The target was 3-hydroxyacyl-[acyl-carrier-protein] dehydratase FabZ from Brucella abortus.

Target sequence: MSDDNQTKLEAADIQALLAVLPHRYPFLLIDRIVDIDGDVSATGIKNVTINEPHFTGHFPENPIMPGVLIVEAMAQTAGAISLLQRKTGRPGVVYFMTIDNAKFRRPVVPGDRLLLYVKKIKQRANISKYECVAEVDGVKVAEAEVAAMISVADENL

Starting nanobody, numbered sequentially along the chain: QLQLVESGGGLVQAGGSMRLSCAASRNIEDDSVGWHRQAPGKQRELVAKILSSFTKYADSVKGRFTISRDNTKNTVYLQMNSLKVEDTAVYYCAAVDAETGRTYWGQGTQVTVSS

The two are predicted to dock like this:
């Protein structure tokens, strides 16, 4: 978004995500990222569909997206914008360090368009902490604070 | 069931500032709350939105307008700086009820920016 002299915000499509994230089917959960502000904040987008393998078991007669996978999707969004800044030409590595203050407020189901807001609140070396909120149709459905170690090939020593 | 009351509109010179308030009839900490505007003959457009600590702005107002919330007063504010004649509109507060998903609208407040 731009105003007078404002810098335009970036977006990342699936090809950009595949270039920086190591995650693949069935564990790559985000479809694209919009409203990117460097490695500071962004909005991830996941289209929740019945075809996802976790719905075979969670739950057979009542498909509900596992809350831990909502947290994972928020973390992938945060990891992606951090890795996009590093521009290494190889997918990076993302490890959870902590998940704090997680709350699951409303079930997320097939057919939902899940918006994943992430904002960096702390960084120390290659560990970053993000405040994360998930939304469906204007309703907050989940939240958490996620700290992750985010590194690239040059930092794998 | 949720009532929203806007205040703070009026007449202001271009380049000036104005603060709008949206008072809610209940706690709105978990609701998505936004300001929309509608100029004569134009479609209603989102101006600013707040959900938890996350904010979003229309391109035309970014850097000039700030949305904020005081949960102790159940109130959302729109601080409008460096106002332009193009900002003249009726400004509406809207909230999405976190429990029902329904959108509630205020009555609107007129903002007029004169050159």

Nothing was measured: all structures and outcomes here were computed predictions.

## Candidate 1: T100D

T100D put an acid in the binder's CDR3, where threonine had only grazed target R106. It was predicted to be a neutral change, and the starting design remained the running best. The aspartate also just brushed R106 and formed no salt bridge, although neighbouring binder E99 gained a backbone hydrogen bond to that arginine. Position 100 was probably too peripheral to exploit the opposite charge.

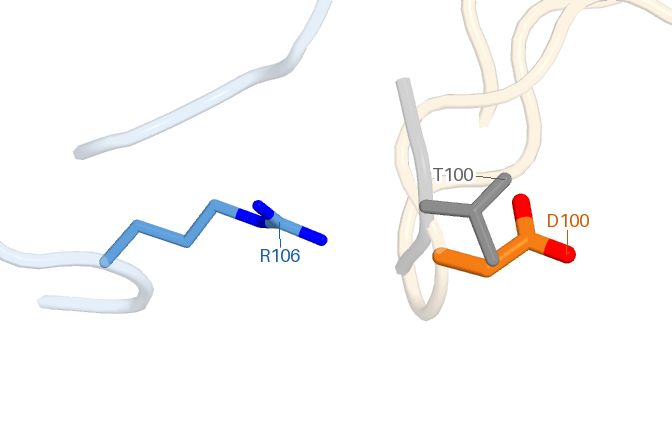
T100D beside target R106, with the old side chain gray, the new one orange and the target blue. Dashes in these pictures mark polar contacts in a single prediction; the text follows the consensus of the predictions, so the two can differ.

## Candidate 2: S52N

S52N lengthened a CDR2 serine that hydrogen-bonded to target K140. The prediction was an improvement, and this became the running best. Asparagine kept the K140 bond, added one to target E143 and rested against target V133, while binder E99 gained a backbone bond to target R106. The amide's longer reach plausibly helped in this background.

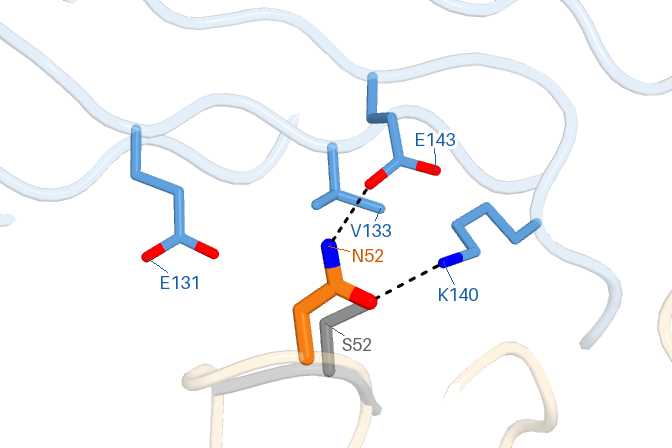
S52N among target E131, V133, K140 and E143.

## Candidate 3: N52R

N52R replaced that asparagine, in contact with target V133, K140 and E143, with a long cation. With the running best as the baseline, it lowered predicted affinity sharply and was dropped. Arginine formed a salt bridge with E143 but sat near the target's positive R105 and K140, and binder S53 lost its hydrogen bonds to target K119. Repulsion and a disturbed loop likely outweighed the new contacts.

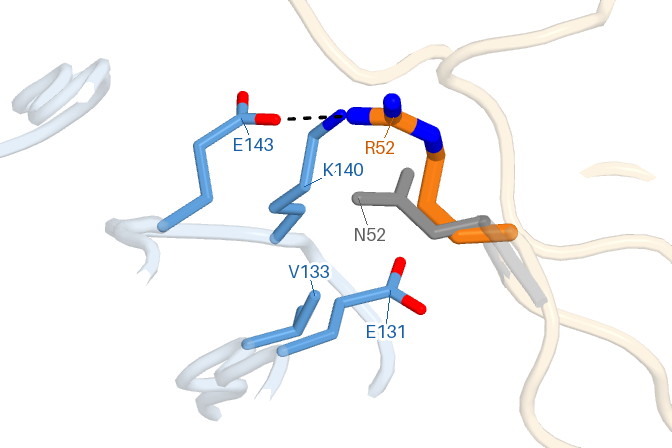
N52R among target E131, V133, K140 and E143.

## Candidate 4: S32Q

S32Q extended a CDR1 serine that scarcely reached target E135 and G138. In this variant the binder's modelled hold was stronger, and Q32 joined N52 in the running best. Glutamine lay against G138 and hydrogen-bonded to its backbone, which glycine leaves accessible. Elsewhere, binder K56 gained a salt bridge to target D35, while binder K49 lost its bridge to E135. Closing the gap to G138 probably contributed to the gain.

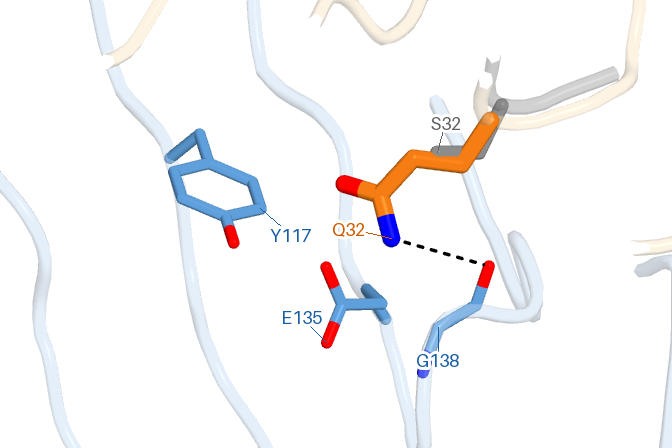
S32Q with target Y117, E135 and G138.

## Candidate 5: N52S

N52S restored the binder's serine where asparagine touched target V133, K140 and E143. The change was computed to be about neutral, so N52 stayed. Serine retained only the K140 hydrogen bond. Binder Q32 lost its bond to target G138, and binder A98 gained a backbone bond to target R106. Asparagine's earlier advantage apparently depended on context: with Q32 present, a small polar partner for K140 sufficed.

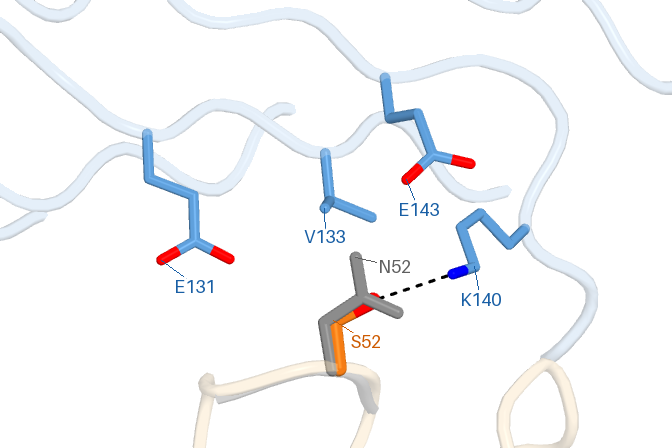
N52S among target E131, V133, K140 and E143.

## Candidate 6: V96I

V96I enlarged a CDR3 valine that rested on target G138. The prediction was a probable wash, and valine was kept. Isoleucine met the same glycine, so its extra carbon seemed to find nothing new. Again the binder traded Q32's hydrogen bond to G138 for one from the A98 backbone to target R106.

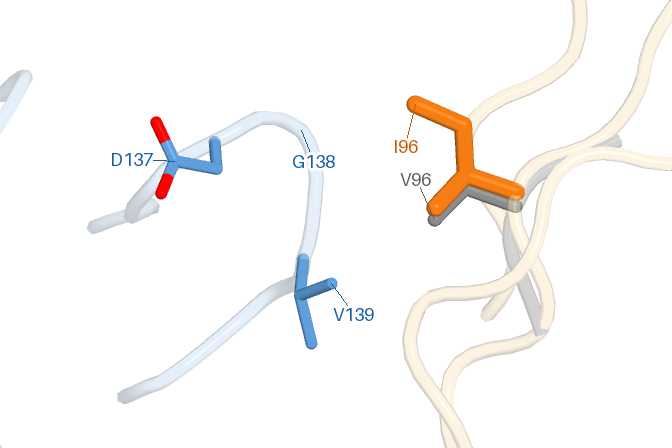
V96I against target D137, G138 and V139.

## Candidate 7: G101A

G101A added a methyl group to a CDR3 glycine that skimmed target R106 and V139. Predicted affinity stayed level with the running best, which was retained. Alanine made the same marginal contacts, suggesting there was room for a methyl but little for it to do.

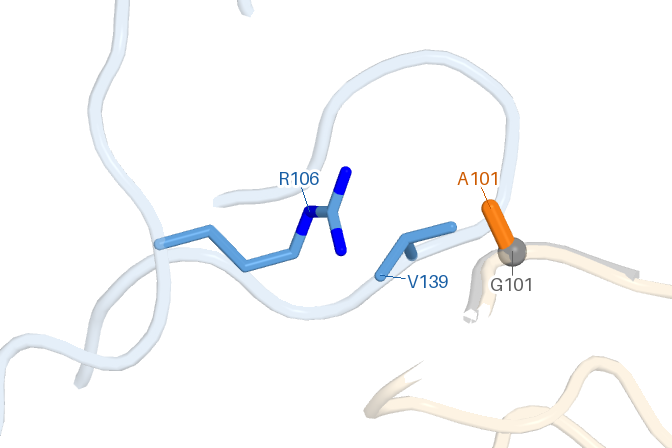
G101A near target R106 and V139.

## Candidate 8: N52M

N52M put a hydrophobic chain in place of the binder amide that bonded to target K140 and E143. The binder's computed hold was weaker, and the mutation was discarded. Methionine lay against target V133, K140 and E143 without hydrogen-bonding to any, and binder Q32 lost its bond to target G138. Packing alone was probably a poor substitute for a polar partner beside these charges.

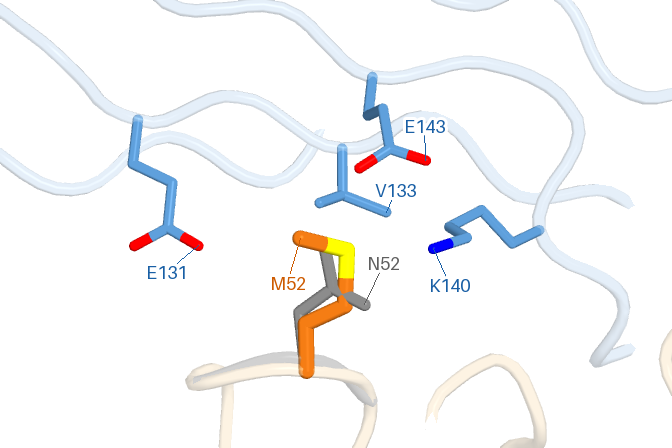
N52M among target E131, V133, K140 and E143.

## Candidate 9: F54I

F54I removed a CDR2 ring that spread across target Y117, V118, K119, E131 and V133. The result was predicted to be a worse binder, so phenylalanine stayed. Isoleucine reached only Y117, K119 and V133, and binder S53 lost a hydrogen bond to K119. A broad, flat ring likely covered these strands better than a branched chain, and new contacts from binder Q32 and K56 did not compensate.

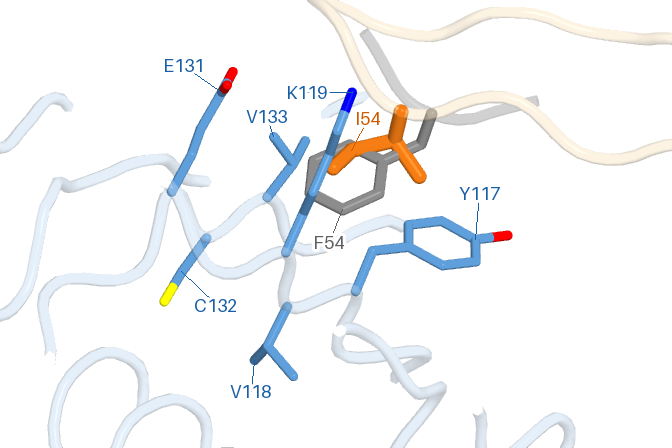
F54I over target Y117, V118, K119, E131, C132 and V133.

## Candidate 10: K49M

K49M neutralised a CDR2 lysine that by now only brushed target Y117. The model indicated impaired binding, and lysine was retained. Methionine settled against Y117, as did binder L51 and K56, while Q32 lost its bond to target G138. These contacts did not readily explain the decline, since neutral candidates had lost that bond too. Lysine may have supplied a longer-range attraction to target E135.

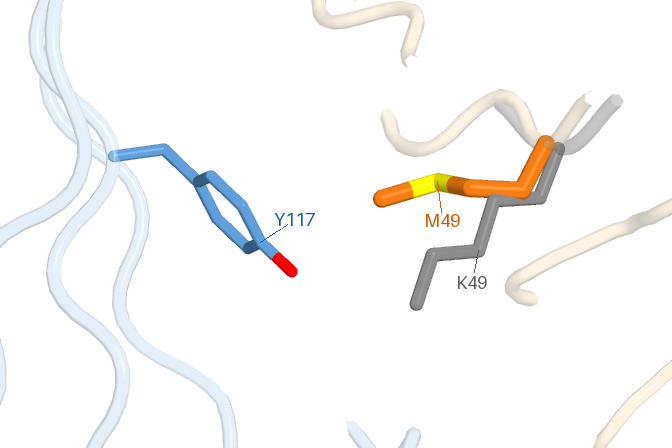
K49M beside target Y117.

## Candidate 11: N52D

N52D swapped the binder amide touching target V133, K140 and E143 for an acid of similar size. Against the running best, it raised predicted affinity slightly and was carried forward with Q32. Aspartate nestled against V133 and K140 and formed a salt bridge with the lysine. It also lay near the target's acidic E131 and E143, which may have kept the gain small.

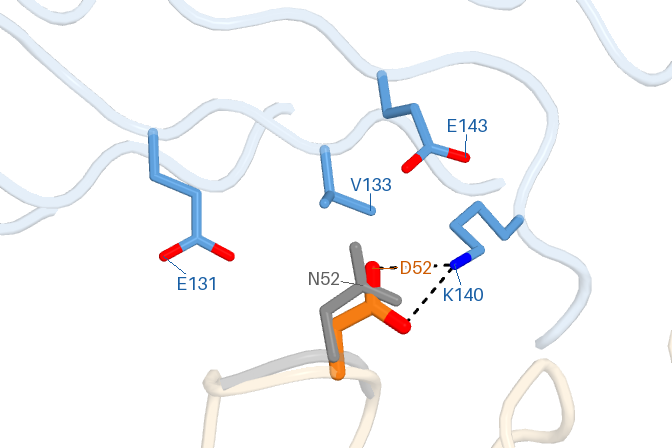
N52D among target E131, V133, K140 and E143.

## Candidate 12: V96I

V96I came up again, now alongside D52, with the binder's valine still resting on target G138. The modelled hold was essentially unchanged, and valine stayed. Isoleucine again contacted just G138. Several contacts shifted elsewhere, but extra bulk here seemed to offer nothing in either background.

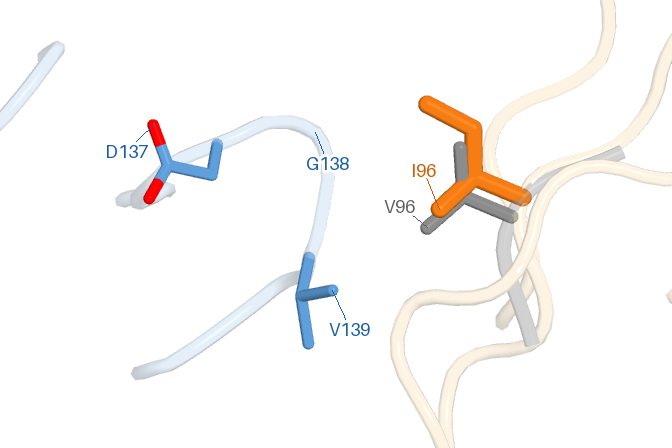
V96I with target D137, G138 and V139.

## Candidate 13: T100Q

T100Q placed a longer amide where the CDR3 threonine lightly touched target R106. It was predicted to give a slightly worse binder and was set aside. Glutamine remained at the fringe of R106, while binder A98 and E99 gained backbone bonds to it. The contacts left the small loss unexplained.

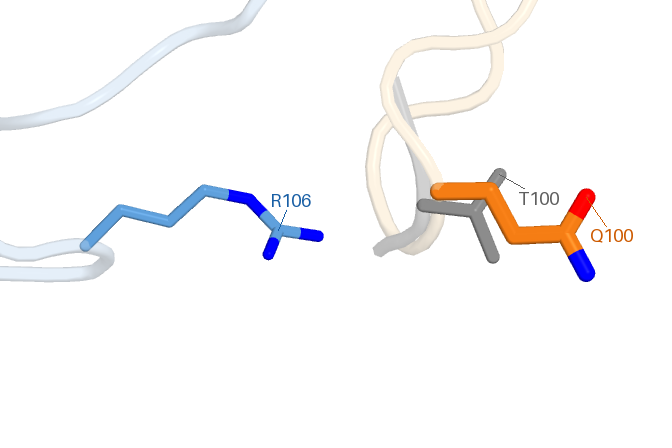
T100Q beside target R106.

## Candidate 14: D52Y

D52Y substituted a bulky aromatic for the binder aspartate that leaned on target V133 and paired with K140. The predicted impairment was large, and D52 was kept. The binder could no longer be placed reliably, so its new contacts could not be interpreted. Tyrosine was presumably too big for a site that had favored short polar residues.

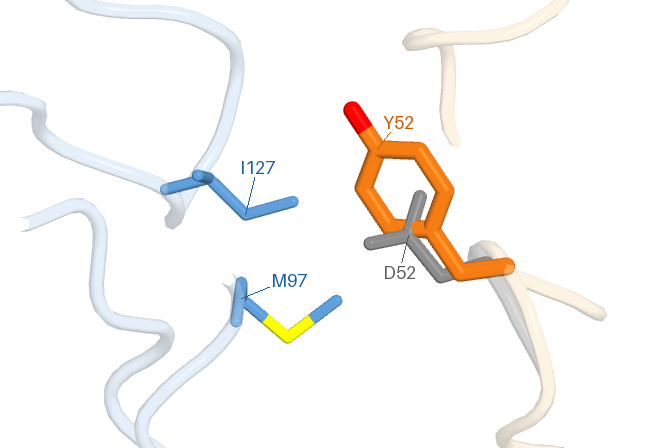
D52Y, with the old binder laid onto the new pose and target M97 and I127 drawn.

## The best design

Candidate 11, S32Q+S52D relative to the start, was the best overall. Its predicted binding was far better than the starting nanobody's, and its interface was modelled with confidence.

Final sequence: QLQLVESGGGLVQAGGSMRLSCAASRNIEDDQVGWHRQAPGKQRELVAKILDSFTKYADSVKGRFTISRDNTKNTVYLQMNSLKVEDTAVYYCAAVDAETGRTYWGQGTQVTVSS

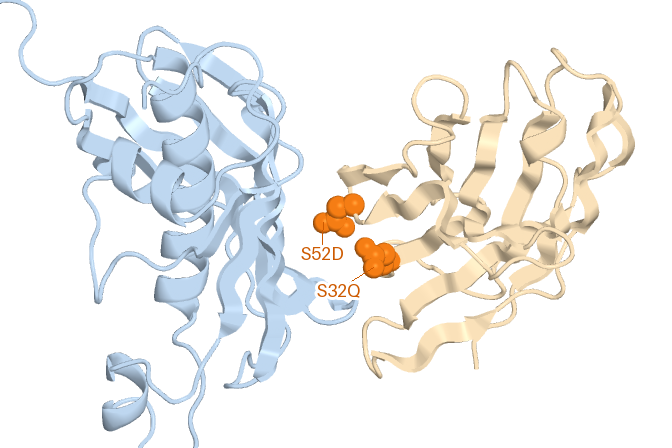
The final complex, with the target pale blue, the binder pale orange and the S32Q+S52D side chains as orange spheres.

## What the target wanted

The predictions favored an interface carried by CDR2 on the target's strands. Binder F54 supplied a broad aromatic over target Y117 to K119, E131 and V133. Beside it, binder L51 covered target V133, E135 and K140, and binder S53 hydrogen-bonded to K119 and E131. Position 52 did best with a short polar partner for K140, aspartate by a small margin.

Around that core, the models preferred glutamine to serine at binder position 32, reaching target G138, and accepted valine or isoleucine at 96 against the same glycine. Binder D30 formed salt bridges with target R105 and K140, and binder K56 with target D35, though these two, like L51 and S53, were never varied.

The predictions argued against large side chains at binder position 52, especially arginine and tyrosine, and against trading F54 for isoleucine or K49 for methionine. The mutations tried at peripheral positions 100 and 101 brought no predicted gain.